# Designing a Minibinder Against a Bacterial Response Regulator

An aspartate in an acidic loop is the most distinctive feature of this site. It belongs to a response regulator from Mesorhizobium sp., one of a family of bacterial signalling proteins typically switched by phosphorylation.

Target: MSNHTSIAILEDEAFIALDLEESLRDAGFKIAGVFSSCAAALVWLKDNSPNVVVMDIELADGDCADIATLLHARDIPFVVHSASFANSGFHDPIFLHGTWVAKPGSPSDLRNAIHTSLATANDDDVSRPAKAQAGKAS

The aspartate is D12, with E11 and E13 on either side. Next to it, a helix offers small and greasy residues (A14, F15, A17, L18), then charged ones (D19, E21, E22, R25). A strand carrying G33, V34 and F35 leads into a loop with S36 and S37.

The binder is a minibinder of 73 residues. It meets the target through helix 1, the proline-rich loop after it, helix 2, and one residue in the loop beyond.

Starting design: MSEEELEEALEQFEAFLEGRPQPVPDRPPSPSEREARYKVYAALDSPEGRRLLREDREGFREEYRRRMREALR

Here is the predicted structure of the unmutated complex.
């Protein structure tokens, strides 16, 4: 399978990160980066733009809400891969803009979430008009 | 696996354990390299391995190379 979709992975548990890297590579994705901290990912994202990010909410250096905010502002879709099911009002609302997959997510759950994120973000509206309904300032 | 590829893998793992940024190379690992990485992670992603990295970076690097070369045999 030829696949040009690039993924950055934010995960601070080494075995989980390695398993994600290998599983997503086997699914045909290109792994652009693997980061164990929000700070490392933020630095990398200044000069790099992956097609999708698979991220935990919390890493060793804390909550990655700033990453999710940056991704959302740049229209980069993301998948929230988290053991935490307290995924409503107890986390920054920015994470609700991502596609959520509970840990442990199967390789096919992750692949499906990635494709859903990409289809929703862009280029999936061949038959969809520019806007179904334009929002109005009032 | 080439010496260059070994050093790239070492730099990735070292940076991962230290929370530092680095990109992953485009080239996919071979099946034997994948298996070797799992074995080395099991040995060195440990309190003892992390202490070695903090206190003797060169010793950590040499132990990584030794273990990786053995796992690839």
């Amino acid at each position: 399978m030829s696949n040009h979709t690039s993924i950055a992975i934010l995960e601070d548990e080494a075995f989980i990160a390695l398993d994600l890297e290998e599983s997503l590579r086997d699914a045909g994705f290109k792994i652009a980066g693997v980061f164990s901290s929000c700070a490392a990912a933020l630095v990398w994202l200044k000069d790099n733009s992956p097609n999708v990010v698979v991220m935990d909410i919390e890493l060793a250096d804390g909550d990655c809400a700033d990453i999710a905010t940056l991704l959302h502002a740049r229209d980069i879709p993301f998948v929230v891969h988290s053991a935490s099911f307290a995924n409503s009002g107890f986390h920054d609302p920015i994470f609700l803009h991502g596609t959520w997959v509970a840990k442990p997510g199967s390789p096919s759950d992750l692949r499906n979430a990635i494709h859903t994120s990409l289809a929703t973000a862009n280029d999936d509206d061949v038959s969809r008009p520019a806007k179904a309904q334009a929002g109005k300032a009032s | 696996m080439s010496e260059e590829e070994l050093e790239e893998a070492l730099e990735q793992f070292e940076a991962f354990l230290e929370g530092r940024p680095q990109p992953v190379p485009d080239r996919p690992p071979s099946p034997s390299e994948r298996e070797a990485r799992y074995k080395v992670y099991a040995a060195l992603d440990s309190p003892e391995g992390r202490r070695l990295l903090r206190e003797d970076r060169e010793g950590f690097r040499e132990e990584y190379r030794r273990r990786m070369r053995e796992a690839l045999r």

Every structure and binding effect described here is computed; none has been measured in a laboratory. Each mutant is built on the parent, meaning the best design so far, and replaces it only if predicted to bind better. The first parent is the starting design.

## 1. F16L

F16 sits on the binder's helix 1. Its ring lies against the target's D12, E13, A14, A17, V34 and S36, and its backbone hydrogen-bonds to S36. The mutation swaps the ring for leucine's smaller, branched chain.

F16L is predicted to render the binder much less potent than the parent, which stays in place. The model finds no reliable placement for the mutant, so there are no new contacts to read. Leucine is still greasy, so the likely loss is the flat aromatic surface.

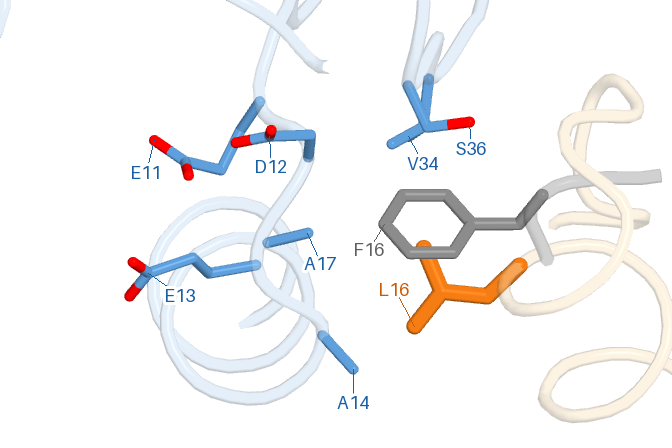
F16L on the binder (old side chain gray, new one orange), with target residues including D12, A14, A17, V34 and S36 in blue. The close-ups each come from a single predicted structure, whose polar contacts are dashed; the text goes by what most predictions agree on, which may be fewer bonds.

## 2. F16V and R34Q

This mutant shortens F16 further, to valine, and also changes R34 on helix 2. R34 lies along the target's E22 and forms salt bridges with E22 and D26. Glutamine is polar but carries no charge.

Should F16V and R34Q be adopted together, the target is predicted to be held far more weakly. The parent is kept. The mutant's pose is too uncertain to give contacts. Losing the ring and losing the positive charge could each contribute, and the pair cannot be separated.

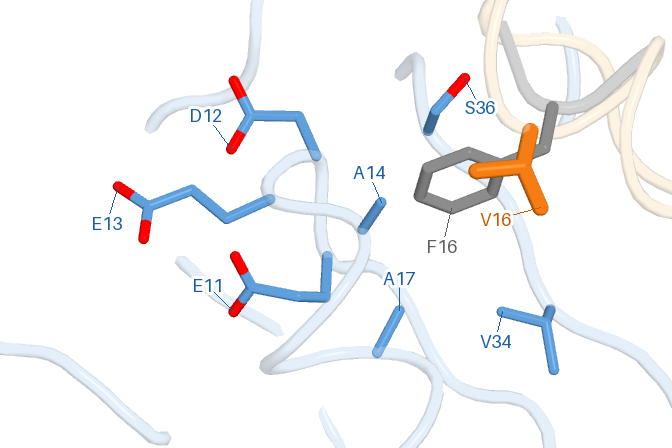
F16V laid onto the parent's pose, near the target's D12, A14, A17, V34 and S36.

## 3. P25V and D45H

P25, in the binder's proline-rich loop, only grazes the target's R25. D45, in the loop after helix 2, rests against the target's A14. The mutations bring in valine and histidine.

The P25V and D45H variant probably binds much less strongly, according to the prediction, and the parent remains. Its interface cannot be modelled with confidence. Valine lacks proline's rigidity and histidine lacks aspartate's negative charge, but which change matters is unknown.

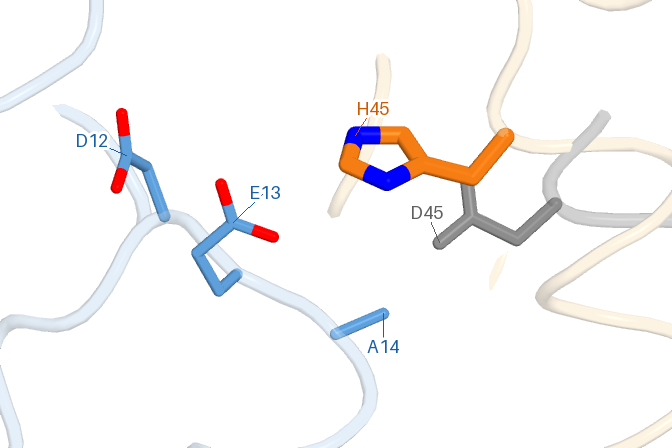
D45H on the binder, beside the target's D12, E13 and A14.

## 4. S32A

S32 is on helix 2 and has no lasting contact with the target. The mutation removes its hydroxyl.

Predicted binding with S32A holds at about the parent's level, so the parent is not replaced. A32 has no lasting contact either. That fits the result: a small change away from the interface has little to disturb.

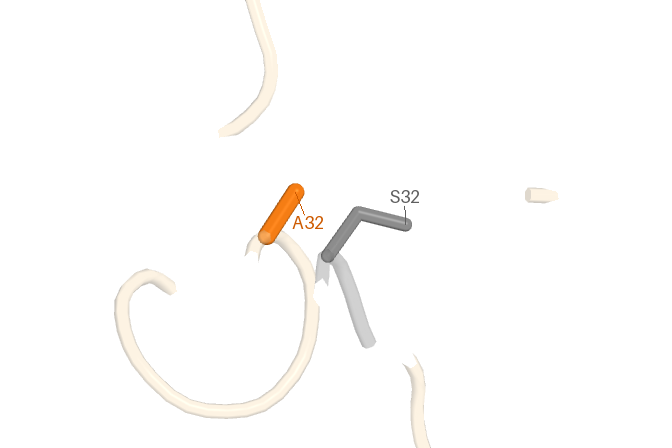
S32A on the binder's helix 2, with no target residue close enough to be drawn.

## 5. R34S, R37Y and A42W

All three positions are on helix 2. R34 has its salt bridges to the target's E22 and D26. R37 lies on L18 and pairs with E21 and E22, though it also sits near the like-charged R25. A42 is tucked against F15. The mutations put in serine, tyrosine and tryptophan.

The triple variant is annotated as strongly affinity-lowering, again a prediction, and the parent carries on. No dependable contacts emerge for the new side chains. Two positive charges facing an acidic patch are gone, and a bulky ring replaces a tiny side chain. Either could hurt.

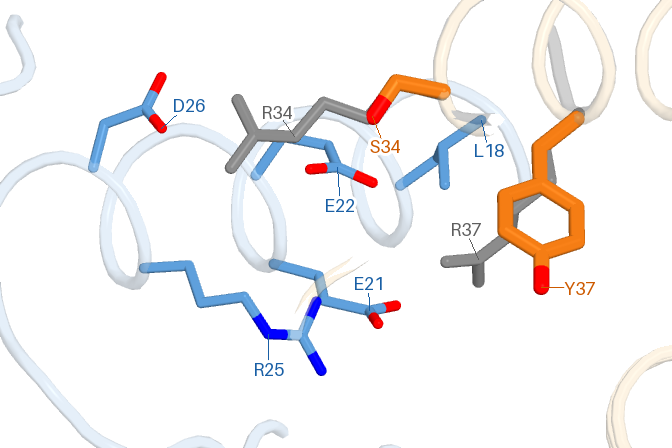
R34S and R37Y laid onto the parent's pose, near the target's L18, E21, E22, R25 and D26.

## 6. Q22L, R34K and A42L

Q22, in the binder's loop, brushes the target's V34 and F35. R34 and A42 are as before, bridging to E22 and D26 and resting on F15. Here they become leucine, lysine and leucine.

Together, Q22L, R34K and A42L may render the binder far less potent than the parent, by the model's estimate. The parent is unchanged, and the mutant's contacts are unresolved. Lysine keeps the positive charge at 34, so charge loss there cannot be the explanation. Extra bulk at 42 is one candidate, but it isn't isolated.

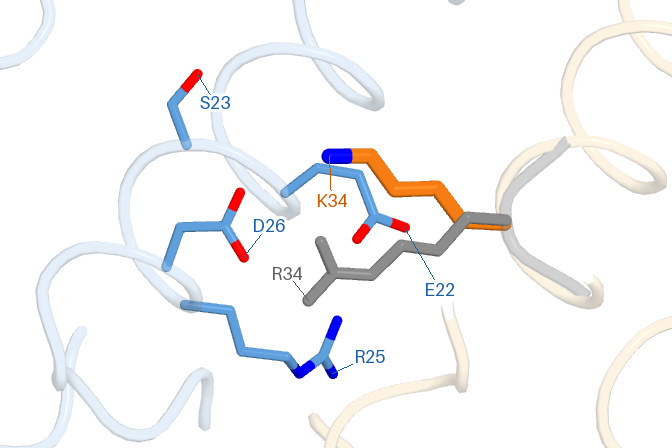
R34K laid onto the parent's pose, near the target's E22, S23, R25 and D26.

## 7. F16Y

F16 changes alone again. It still sits among the target's D12, E13, A14, A17, V34 and S36. Tyrosine keeps the ring and adds a hydroxyl.

Should F16Y be adopted, the target is expected to be held more weakly. This is a clear drop, though a smaller one than for F16L. The parent stays, and the mutant's pose is not reliable enough to show contacts. The added polar group may be unwelcome where the ring meets A14 and A17.

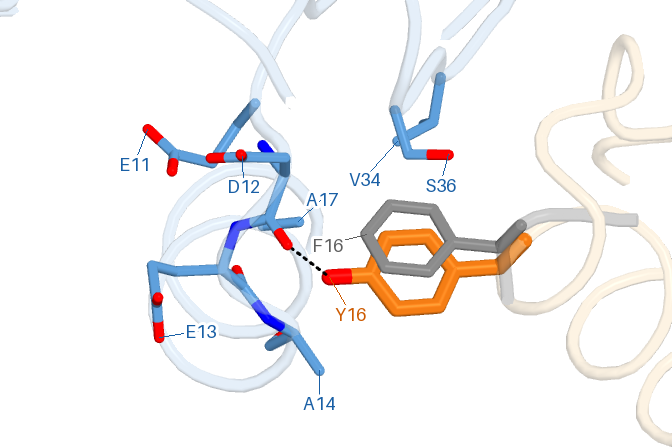
F16Y on the binder, near the target's D12, E13, A14, A17, V34 and S36.

## 8. Q12R, Q22Y and Y41W

Q12, on helix 1, has no lasting contact with the target. Q22 only brushes V34 and F35. Y41, on helix 2, lies against A14 and L18. The mutations introduce an arginine, a tyrosine and a tryptophan.

The triple variant probably binds more strongly, the prediction says, and it becomes the new parent. R12 now forms a salt bridge with the target's E21. W41 covers the same A14 and L18, while Y22 makes no lasting contact. Elsewhere, the side chain of D45 gains a hydrogen bond to the backbone of A14, and R37 loses its salt bridge with E21. The new opposite-charge pair at R12 may help, but the three mutations remain entangled.

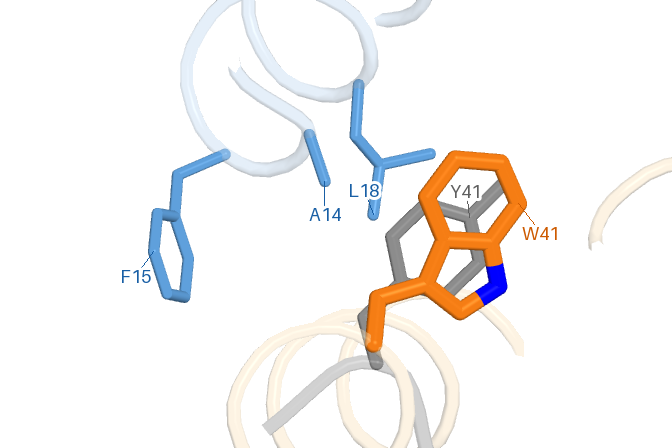
Y41W on the binder, beside the target's A14, F15 and L18.

## 9. R34H and R37F

In the new parent, R34 still bridges to the target's E22 and D26, while R37 mainly rests on L18. The mutations replace these arginines with histidine and phenylalanine.

Predicted binding with R34H and R37F worsens sharply, so the parent is retained. The model gives no trustworthy contacts for either residue. Positive charge near E21 and E22 is reduced, which may matter, though neither mutation is tested alone.

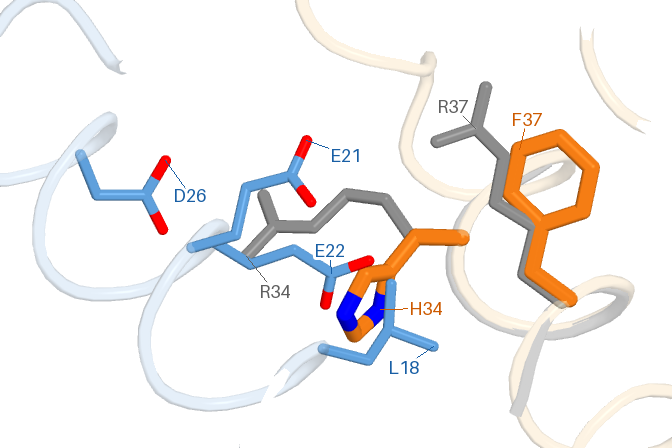
R34H and R37F laid onto the parent's pose, near the target's L18, E21, E22 and D26.

## 10. V24Y and W41L

V24, in the binder's loop, nestles against the target's G33 and V34. W41 lies on A14 and L18. One mutation enlarges a compact side chain; the other removes an aromatic one.

The V24Y and W41L variant is annotated as strongly affinity-lowering, as a computed result, and the parent holds its place. Where the new side chains settle is unclear. Tyrosine may be too large beside G33, and leucine gives up a ring, so blame cannot be assigned to one.

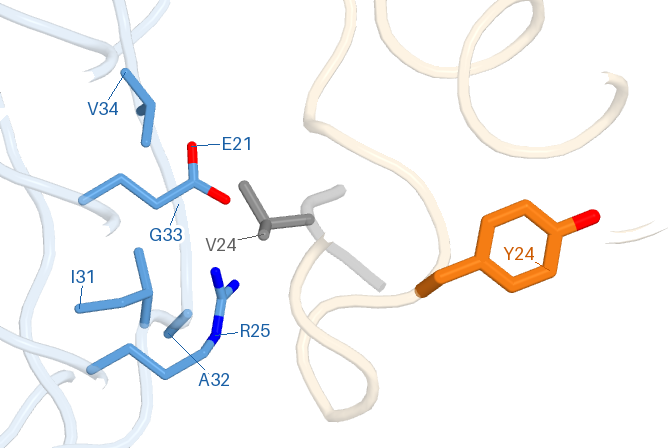
V24Y laid onto the parent's pose, near the target's R25, I31, G33 and V34.

## 11. R12H and F16V

R12 holds its salt bridge with the target's E21. F16 still lies against D12, E13, A14, A17 and S36, with its backbone bonded to S36. The mutations bring in histidine and valine.

R12H with F16V may render the binder much less potent than the parent, on the model's reckoning, and is not carried forward. No settled interface can be described. Valine again removes the ring at 16, while histidine is shorter and less reliably charged than arginine. The two effects are not separated.

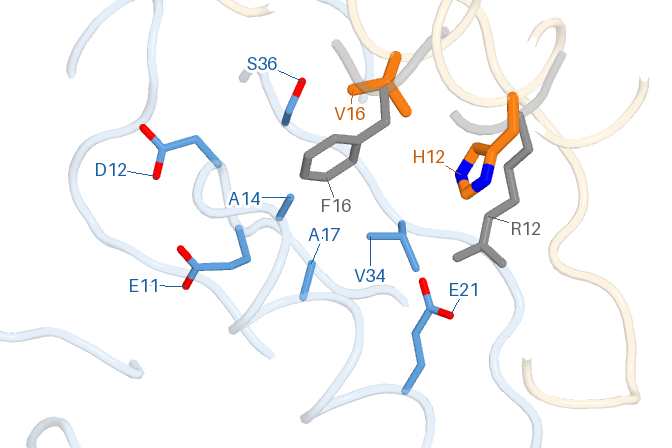
R12H and F16V on the binder, near the target's D12, A14, A17, E21 and S36.

## 12. F16D, Y22K and Y38W

F16 has the same neighbours as before, and Y22 has no lasting target contact. Y38, on helix 2, rests on the target's L18, D19 and E22 and hydrogen-bonds with D19. The new residues are aspartate, lysine and tryptophan.

Should these three mutations be adopted, the target is predicted to be held far more weakly. The parent survives, and the mutant's arrangement stays unresolved. Aspartate would put a negative charge near D12 and E13, a plausible problem, but the other two mutations may add to it.

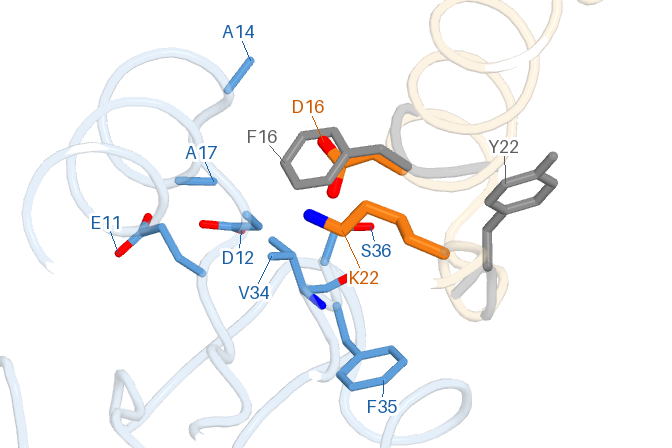
F16D and Y22K laid onto the parent's pose, near the target's D12, A14, A17, V34, F35 and S36.

## 13. R34V and R37K

R34 lies along the target's E22 and bridges to E22 and D26. R37 rests on L18. Valine removes the charge at 34, while lysine keeps it at 37.

The R34V and R37K variant probably binds more strongly, by prediction, and becomes the parent. V34 still touches E22, without the salt bridges, and K37 still lies on L18. These contacts don't explain the gain, nor do they show which mutation brings it. They do suggest that the salt bridges from 34 are dispensable in this pairing.

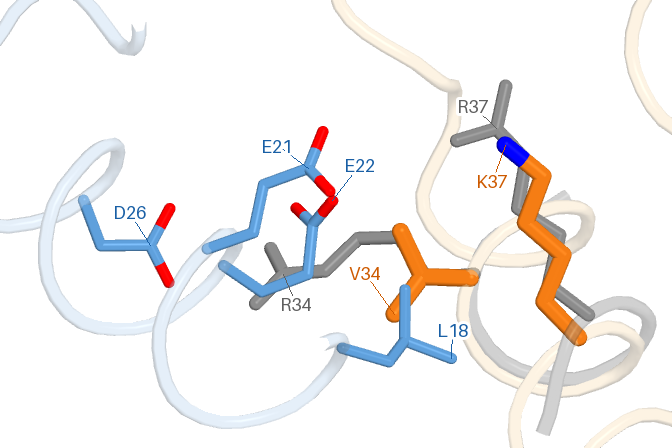
R34V and R37K on the binder, near the target's L18, E21, E22 and D26.

## 14. W41Y

W41 lies against the target's A14 and L18. This single mutation restores the tyrosine of the starting design and leaves the rest of the parent intact.

Predicted binding with W41Y improves, and the mutant becomes the parent. Y41 touches the same two residues, so the contact list doesn't account for the gain. Tyrosine's smaller ring may simply fit more comfortably.

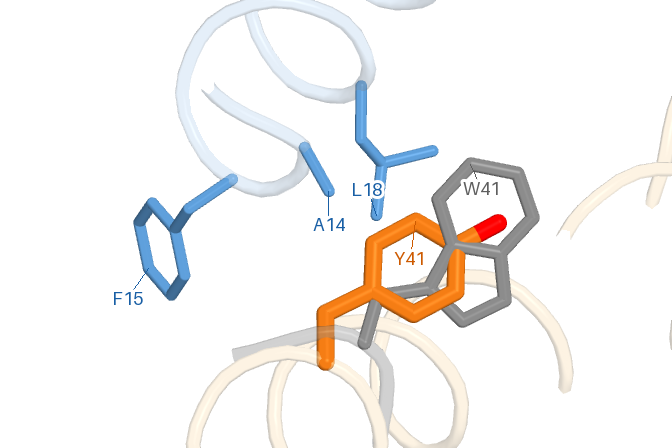
W41Y on the binder, beside the target's A14, F15 and L18.

## 15. F13M, F16V and P29G

F13, on helix 1, skims the target's A14. F16 keeps its place among D12, E13, A14, A17 and S36. P29, in the loop, lightly touches E22 and R25. They become methionine, valine and glycine.

The triple variant is annotated as strongly affinity-lowering, in prediction only, so the parent continues. Its contacts can't be read. Two rings are lost and a stiff loop residue becomes flexible, with no way to rank the three.

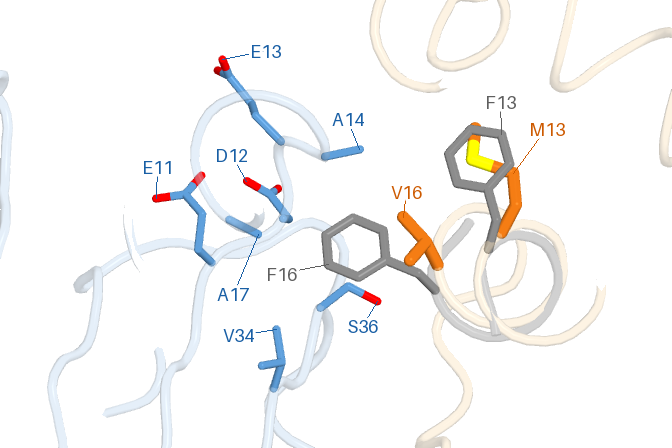
F13M and F16V laid onto the parent's pose, near the target's D12, E13, A14, A17 and S36.

## 16. F16M and R20Q

F16 is exchanged for methionine, which is long, flexible and greasy. R20, in the loop, has only slight contact with the target's A40 and becomes an uncharged glutamine.

F16M with R20Q may render the binder much less potent than the parent, the model predicts, and the parent stays. No firm pose supports a contact list. Methionine supplies grease without a ring, which may not be enough, though R20Q could also play a part.

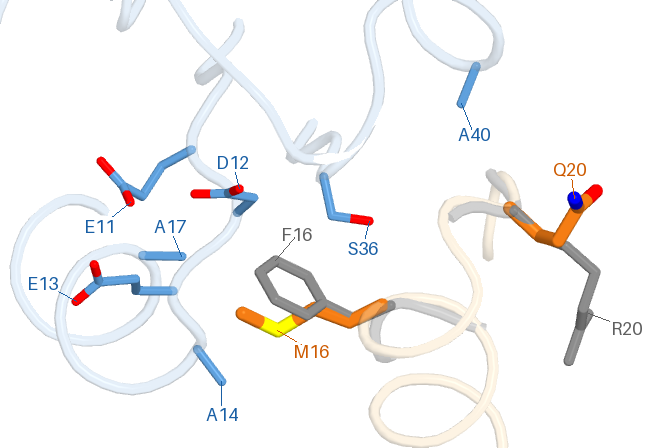
F16M and R20Q laid onto the parent's pose, near the target's D12, A14, A17, S36 and A40.

## 17. Y38V and D45K

Y38 rests on the target's F15, L18 and D19 and hydrogen-bonds with D19. D45 lies against A14, its side chain bonded to that residue's backbone. Valine and lysine take over.

Should Y38V and D45K be adopted, the target is expected to be held far more weakly, and the parent is kept. The modelled interface is too uncertain to interpret. Valine has neither a ring nor a hydroxyl, and lysine reverses the charge at 45. Both are reasonable suspects.

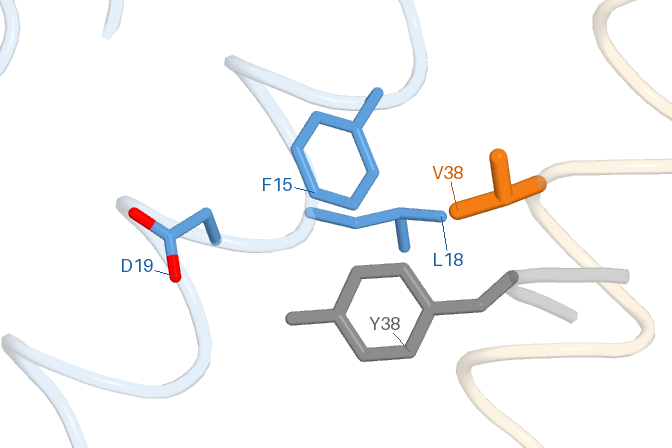
Y38V on the binder, near the target's F15, L18 and D19.

## 18. F16R, P29V and K37A

F16 still lies against D12, E13, A14, A17 and S36, P29 has its light touch on E22 and R25, and K37 rests on L18. The mutations introduce arginine, valine and alanine.

The F16R, P29V and K37A variant probably binds much less strongly, according to the prediction, and the parent is unchanged. The new residues have no dependable placement. Arginine's charge might have suited D12 and E13, but it replaces a greasy ring, and alanine cuts away most of K37's side chain.

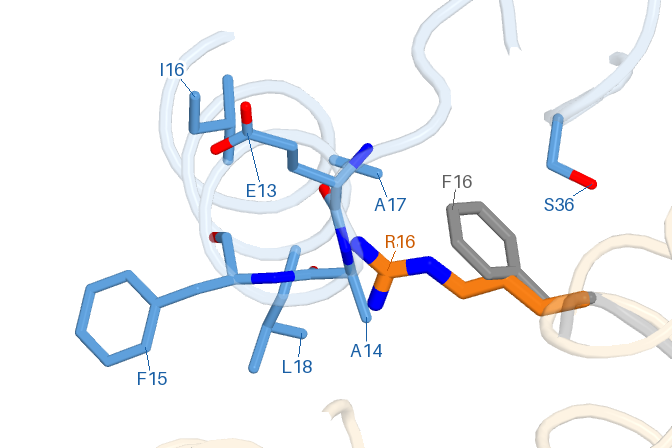
F16R laid onto the parent's pose, near the target's E13, A14, A17, L18 and S36.

## The design that remains

The overall best is the W41Y mutant. It differs from the starting design by Q12R, Q22Y, R34V and R37K, and is predicted to bind far more strongly.

Final design: MSEEELEEALERFEAFLEGRPYPVPDRPPSPSEVEAKYKVYAALDSPEGRRLLREDREGFREEYRRRMREALR

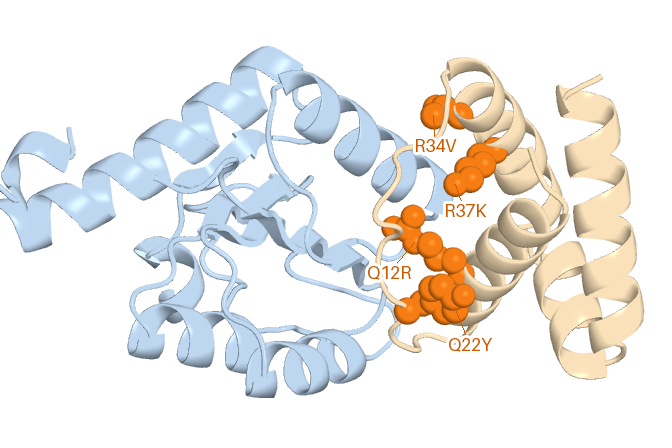
The whole final complex, with the target in pale blue, the binder in pale orange and the changed side chains as orange spheres.

## What this target wants from a binder

The predictions favor phenylalanine at binder position 16, set among the target's D12, E13, A14, A17 and S36. Leucine alone costs a great deal and tyrosine alone costs less. Valine, methionine, aspartate and arginine all appear in much weaker mutants, though always with other mutations. Greasiness, a ring or a charge alone does not seem to be enough.

On helix 2, position 41 favors an aromatic residue over A14 and L18. Tyrosine beats tryptophan in the one direct comparison, and leucine appears only in a failed pair. Tyrosine at 38 also looks worth keeping for its contacts with F15, L18 and D19, since both mutants that change it fall sharply.

For the acidic stretch around E21 and E22, arginine at 12 and lysine at 37 belong to the best design. Their separate contributions are unproven. Position 34 tolerates valine beside K37, so a salt bridge there is not essential.

In the loops, compact V24 against G33 and aspartate at 45 against A14 are the safer choices, as is a small alanine at 42 near F15. The evidence for all three comes from combined mutations.

Above all, the predictions advise against disturbing F16, and against crowding small positions or stripping helix 2 of its aromatic residues.